Q: What chemical problem does this site on bacterial tRNA pseudouridine synthase D pose?

A: Leucines, isoleucines and a tryptophan lie among charged side chains, so a binder must cover greasy surface while accommodating its polar neighbours. All structures and outcomes here are computed, not measured.

Q: The target sequence is: MSELHYLYGKPTGTADLRTVNSDFIVKEILPFSPSGEGEHHLVHIRKDGLNTVQVAEMLAKFAKVHPKEVTYAGQKDKNAITEQWFGIRIPGKETPAWIELNSDRLTVLSSSRHSKKLRIGALLGNRFILTLRNVTNVEDIISRIEKVSQIGVPNYFGEQRFGHDGKNLVLGRQMLAGKKVKDRNKRSMYLSAVRSHLFNTVVSYRLTHYGTRPLAGDCVMLAGSKSFFVTPEWDLVVLKRLIEKDIQLSAPLWGRGKMLPQGEAAEVETQAMADLTEDCYGLEHAGLEQERRPLLLEPQGLKHEQTSDGLVLEFILPAGCFATSLLRELVDYQDVKELQWQTTLTAETNVVTESNTAAANVSDNGESAS

The starting minibinder is: MKKKKKKKKKKKLKEKIEELLEFLEEMMINGEPPEDIDELEEQFEELLEIYKKINGEDEELFEMLKLIKKLLKYFRLL

Modelled complex:
Amino acid sequence: MSELHYLYGKPTGTADLRTVNSDFIVKEILPFSPSGEGEHHLVHIRKDGLNTVQVAEMLAKFAKVHPKEVTYAGQKDKNAITEQWFGIRIPGKETPAWIELNSDRLTVLSSSRHSKKLRIGALLGNRFILTLRNVTNVEDIISRIEKVSQIGVPNYFGEQRFGHDGKNLVLGRQMLAGKKVKDRNKRSMYLSAVRSHLFNTVVSYRLTHYGTRPLAGDCVMLAGSKSFFVTPEWDLVVLKRLIEKDIQLSAPLWGRGKMLPQGEAAEVETQAMADLTEDCYGLEHAGLEQERRPLLLEPQGLKHEQTSDGLVLEFILPAGCFATSLLRELVDYQDVKELQWQTTLTAETNVVTESNTAAANVSDNGESAS
Amino acid sequence: MKKKKKKKKKKKLKEKIEELLEFLEEMMINGEPPEDIDELEEQFEELLEIYKKINGEDEELFEMLKLIKKLLKYFRLL
Repeated sequence: MSELHYLYGKPTGTADLRTVNSDFIVKEILPFSPSGEGEHHLVHIRKDGLNTVQVAEMLAKFAKVHPKEVTYAGQKDKNAITEQWFGIRIPGKETPAWIELNSDRLTVLSSSRHSKKLRIGALLGNRFILTLRNVTNVEDIISRIEKVSQIGVPNYFGEQRFGHDGKNLVLGRQMLAGKKVKDRNKRSMYLSAVRSHLFNTVVSYRLTHYGTRPLAGDCVMLAGSKSFFVTPEWDLVVLKRLIEKDIQLSAPLWGRGKMLPQGEAAEVETQAMADLTEDCYGLEHAGLEQERRPLLLEPQGLKHEQTSDGLVLEFILPAGCFATSLLRELVDYQDVKELQWQTTLTAETNVVTESNTAAANVSDNGESAS
Repeated sequence: MKKKKKKKKKKKLKEKIEELLEFLEEMMINGEPPEDIDELEEQFEELLEIYKKINGEDEELFEMLKLIKKLLKYFRLL
């Protein structure tokens, strides 16, 4: 991928990310409290070295239900410690003794009954507790924290969206040009890669040429919502809402339909996509509807602590946002788990040719697949 | 008399607060960061001190000062 714009310039501090699973802790945040009644059981599980599907299968076996009766809001990679919610529908009044599932790698934190099925994408966000090791130039990293906390970072889709070496984007463009892809999950993933690339391109272009300033005709999103409105002109009332974080600037998730911004903002987005018209055409004909995504990713509660292990960062991100996009503006990090995976893949390539690894490893960085 | 002087000082303070806020609004919308953010921060601190001396209970003025502080922070960080 082309190097995307750095809002605060490329970081000079360096660090190791994910040396061990406990360096990457992810805790799901639900937008609701369990109702306390019903046939659905919400089980809150801390897992270490287990992926979401593995835990879902354990729950189904323990509860003696079909695996399809176990739901979760999204998949989480095994290369992390994650606290994740699972829903299991079990008719009747008895609650399984979930705590019997506890092991070295799995801890049941709590359980409760709920009146509704836990659905894919039903997260408010994720809390991250990251430990950066072997840190250099820590002063540069810390100096950037206030900027990131107060203004945010570009809301890029992370590299995992595009697969190893960006394969998902290449395959997605081939698919939109007519190459058949029979697997529905691969089709969805390839389509998402092309759409995400357009979004990143628009964000990078806009921030390069206009910074974070508001543009006449901006399509602005209500904070914490997919709702939006267009502001043909900016005045103090709307500007106050932007500064106070009640509304957010946005960029397109391209699809069919009319371009949502007007005036200057529409011209900027059109120019940003001027060399991507084939991608735009393909996405429109794949039946995707136009959507908006916030231009900037603004962490909640970003704080840091220097410890004997390194630099610890804690923050909350909305669902669908990438911790690595935040880190990109703070530190020039090296993902230790990704390097280990690349070394293993190289060894496997020397022994086994024709491996299709990019699609299966989308969540290797421990970020939500949401 | 004393009440009349206080009202006149409050009106003058409001005018100065509004002027600074309008300037920062224009800089943000036009994408032209101020050349001397230190001077603007000094102006803000002077206005804040006058606000405290006049009985800092005017909610409208307080909200304007809060917005000025946020805009100055935005420019300082960028």

In the first round, are binder changes M28W, I29F, Y74H and L77N worth making? M28 rests against target P214, L239 and I243. I29 touches W234, and its backbone hydrogen-bonds to R213. Y74 hydrogen-bonds to T212, while L77 meets E146, K147, Q150 and I151.

A: Probably not; binding is predicted to fall sharply. No reliable bound arrangement emerges. Larger rings may crowd the interface, but no single change can be blamed.

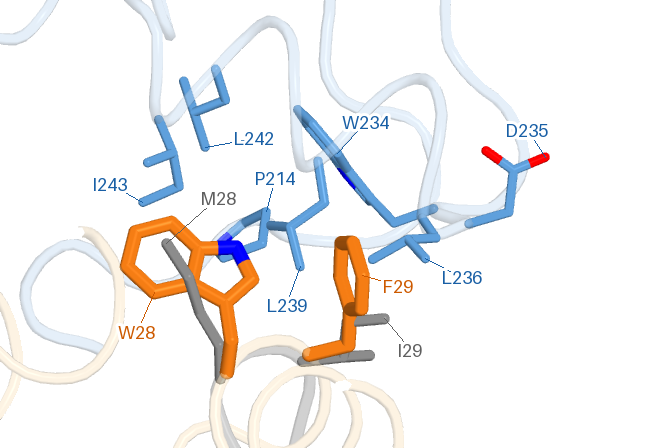
Binder changes I29F and M28W, overlaid on the earlier pose near target P214, W234 and L239, with old side chains gray, new ones orange and target residues blue. In every panel, a dashed line is a polar contact in that particular model; the text counts only contacts that most of the models share.

Q: What's the binding outcome of L21E, M28H, E63I and Y74F? Binder L21 touches target L236, E63 lies near the like-charged E244, and M28 and Y74 sit as before.

A: A large predicted reduction, with no dependable pose. Polar groups at greasy contacts, or the loss of Y74's hydroxyl, could contribute.

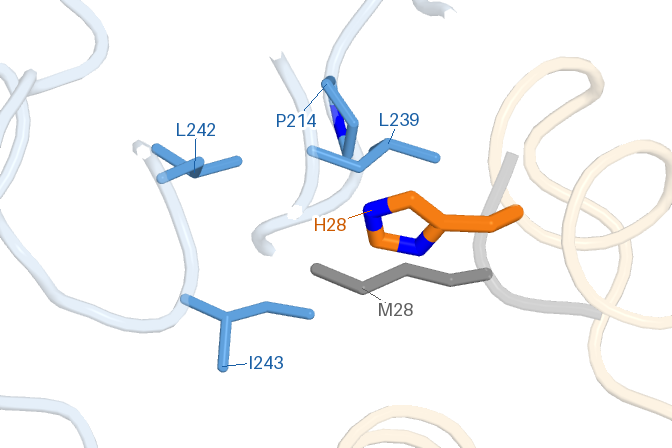
Binder M28H beside target P214, L239, L242 and I243.

Q: How would you describe the impact of L71Y? That leucine, in the binder's third helix, touches target I243.

A: Negative for binding, most likely. Tyrosine reaches L239 as well as I243, but binder L21 loses L236, E25 loses its hydrogen bond, and I29 loses W234. The bulkier ring may displace the binder's first helix.

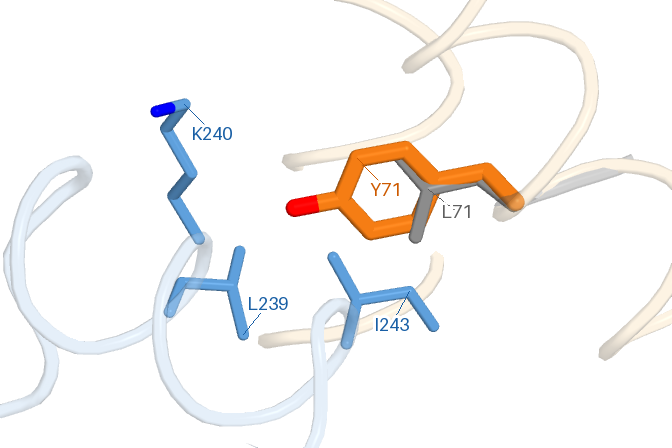
Binder L71Y near target L239, K240 and I243.

Q: Is E25A worth it? This first-helix glutamate lies against target L236 and L239 and hydrogen-bonds to L236's backbone.

A: Probably, yes. A gain in binding is predicted, and this becomes the baseline. Alanine only grazes those leucines, while binder I29 picks up D235 and L239. Keeping a charge against greasy surface may have cost more than the hydrogen bond repaid.

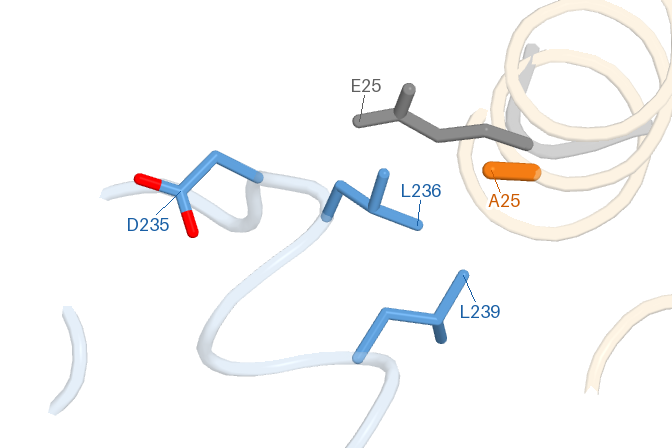
Binder E25A beside target D235, L236 and L239.

Q: What does M28L do to binding? The first-helix methionine still covers target P214, L239 and I243.

A: A reduction is predicted. Leucine keeps the same partners, though binder I29 loses D235. The contacts explain little; perhaps flexible, unbranched methionine fits more closely.

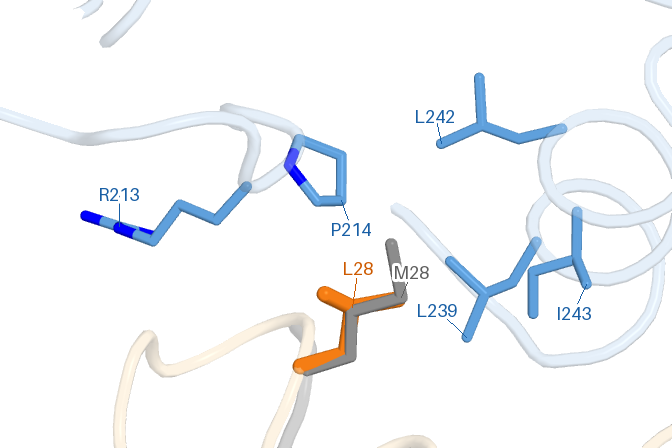
Binder M28L among target P214, L239 and I243.

Q: How would you describe the impact of L21Y, N30T, Y74N and L77N? Binder L21 touches target L236, N30 skims R213, Y74 bonds to T212, and L77 spans E146, K147, Q150 and I151.

A: Strongly negative for binding, most likely. Y21 hydrogen-bonds to L236's backbone and T30 still skims R213. N74 trades the T212 bond for contact with I151, N77 retains only K147, and binder M28 loses I243. Thinner nonpolar coverage is a plausible cause.

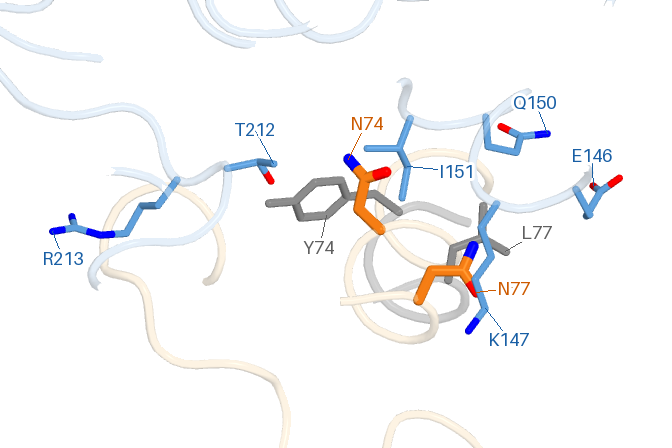
Binder L77N and Y74N near target K147, Q150, I151 and T212.

Q: Is E57D worthwhile? It sits in a binder loop with no lasting target contact.

A: Not for binding; little change is expected. Aspartate keeps the charge and also stays clear of the target. The E25A baseline stands.

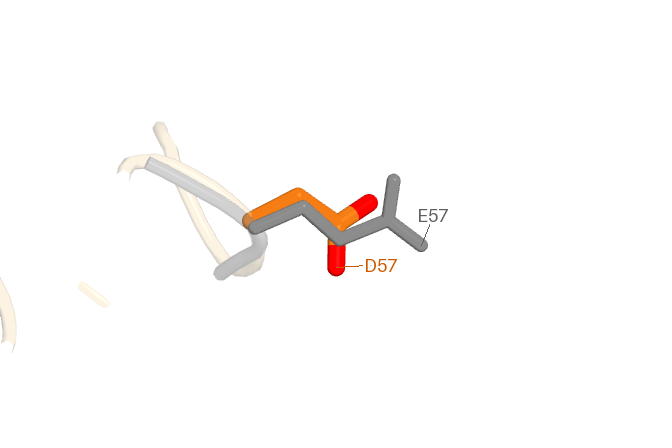
Binder E57D, with no target residue close enough to draw.

Q: What's the outcome of L40Y, L72I, Y74R and L77A? Binder L40 and L72 have no persistent target partners. Y74 holds T212, and L77 covers its patch from E146 to I151.

A: A predicted reduction in binding. Y40 and I72 stay off the interface. R74 lies against I151 and I243 without the T212 bond, A77 keeps only K147 and I151, and binder M28 loses P214 and I243. Those losses may explain the decline, though the changes cannot be separated.

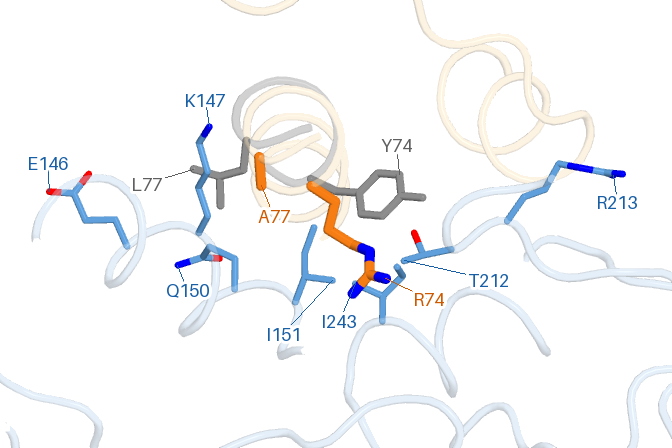
Binder L77A and Y74R near target K147, I151, T212 and I243.

Q: And the impact of L21S, I29W, N30Y and L77N? Binder L21 touches target L236, and I29 meets W234, D235 and L239 while bonding to R213. N30 brushes R213, and L77 sits as before.

A: Very negative for binding, most likely, with no credible pose. Losing leucine surface and adding bulky rings could both hurt. Every round containing L77N so far has fared much worse, but always alongside other changes.

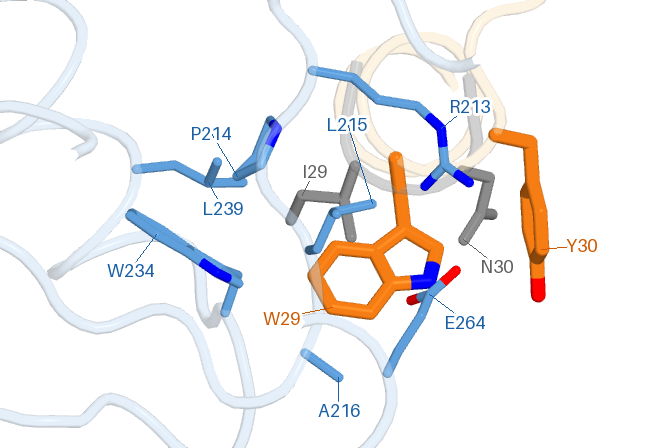
Binder I29W and N30Y near target R213, P214, W234 and L239.

Q: Are K2S, N30Q, L67F and K70G worth it? Binder K2 has no steady partner and N30 brushes target R213. In the third helix, L67 touches K240 and I243, and K70 touches I243.

A: Probably, yes. Stronger binding is predicted, and all four join E25A in the baseline. F67 spans L236, L239, K240 and I243, while G70 hardly reaches I243. S2 and Q30 behave like their predecessors, and binder E63 gains a salt bridge to K240. The ring's broader nonpolar coverage is a plausible contributor, but it is never tested alone.

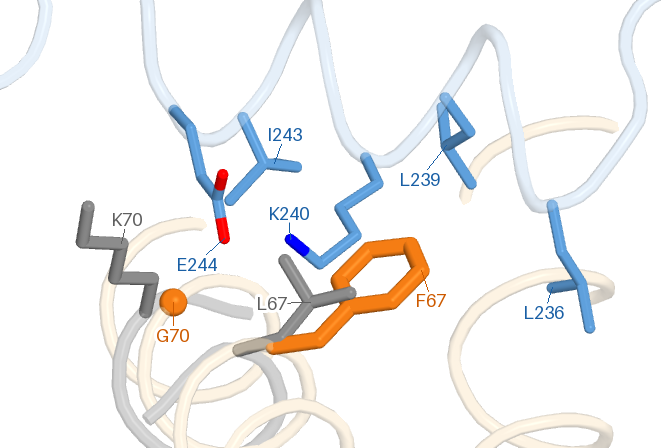
Binder L67F and K70G against target L236, L239, K240 and I243.

Q: What's the binding outcome of G31E? This binder loop glycine only just reaches target R213.

A: A predicted reduction. Glutamate rests against R213 and forms a salt bridge, but binder L21 loses L236. An exposed ion pair may repay too little, or the loop may need glycine's flexibility.

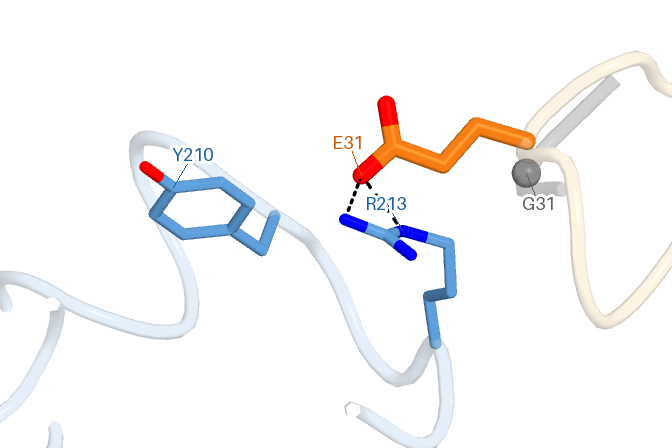
Binder G31E near target Y210 and R213.

Q: How would you describe the impact of E63D? This third-helix glutamate pairs with target K240 and sits near E244.

A: Negligible for binding, most likely, so the baseline stays. The shorter aspartate scarcely reaches K240, and both the salt bridge and the close approach to E244 disappear. Lost attraction and relieved repulsion may cancel.

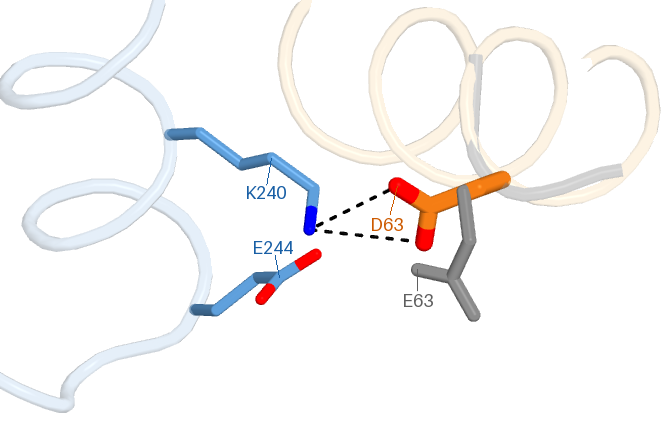
Binder E63D near target K240 and E244.

Q: Are L21A, I29L, K66F and G70D worth making? Binder L21 touches target L236, and I29 meets W234 and L239 while bonding to R213. K66 grazes E244, and G70 grazes I243.

A: Probably not; binding is predicted to fall. A21 nearly loses L236, L29 keeps the old contacts and adds P214, F66 finds no stable partner, and D70 lies against I243. Less cover on L236 and a charge beside I243 are both possible causes.

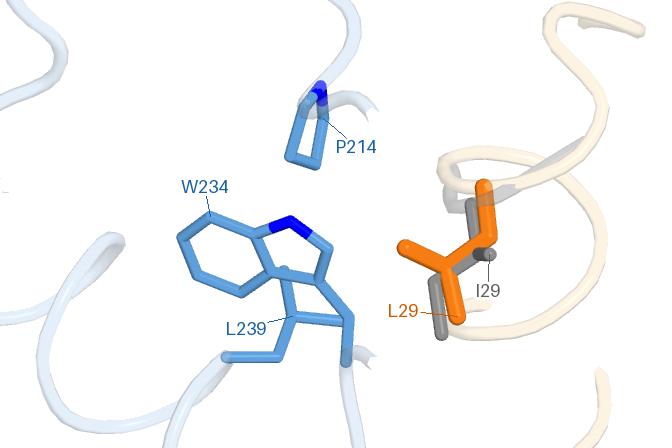
Binder I29L beside target P214, W234 and L239.

Q: Which design comes out best overall?

A: The one carrying K2S, E25A, N30Q, L67F and K70G. It is predicted to bind far better than the start, with a confidently modelled interface.

Its sequence is: MSKKKKKKKKKKLKEKIEELLEFLAEMMIQGEPPEDIDELEEQFEELLEIYKKINGEDEELFEMLKFIKGLLKYFRLL

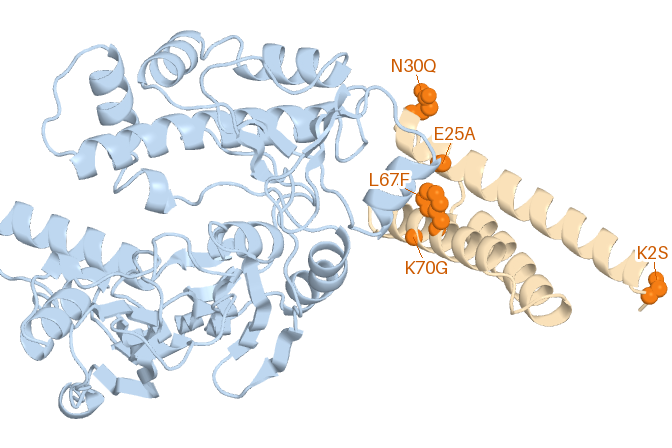
The final complex, with the target pale blue, the binder pale orange and side chains that differ from the start as orange spheres.

Q: What does this target want from a binder?

A: The predictions favor well-fitted nonpolar side chains over target P214, W234, L236, L239 and I243, supplied by binder L21, M28, I29, F67 and L71. Single changes support methionine over leucine at 28, leucine over tyrosine at 71, alanine over glutamate at 25, and glycine over glutamate at 31. Position 63 accepts either acidic residue.

The favored design also has glycine at 70, hydrogen bonds from I29's backbone to target R213 and from Y74 to T212, and L77 and L78 covering target I151. Evidence for these positions comes only from combined changes or modelled contacts.

The predictions argue against extra bulk at 71 and, less certainly, large rings at 28 and 29 or small or polar replacements at 21 and 77. They also caution against adding a salt bridge at the expense of nonpolar contact.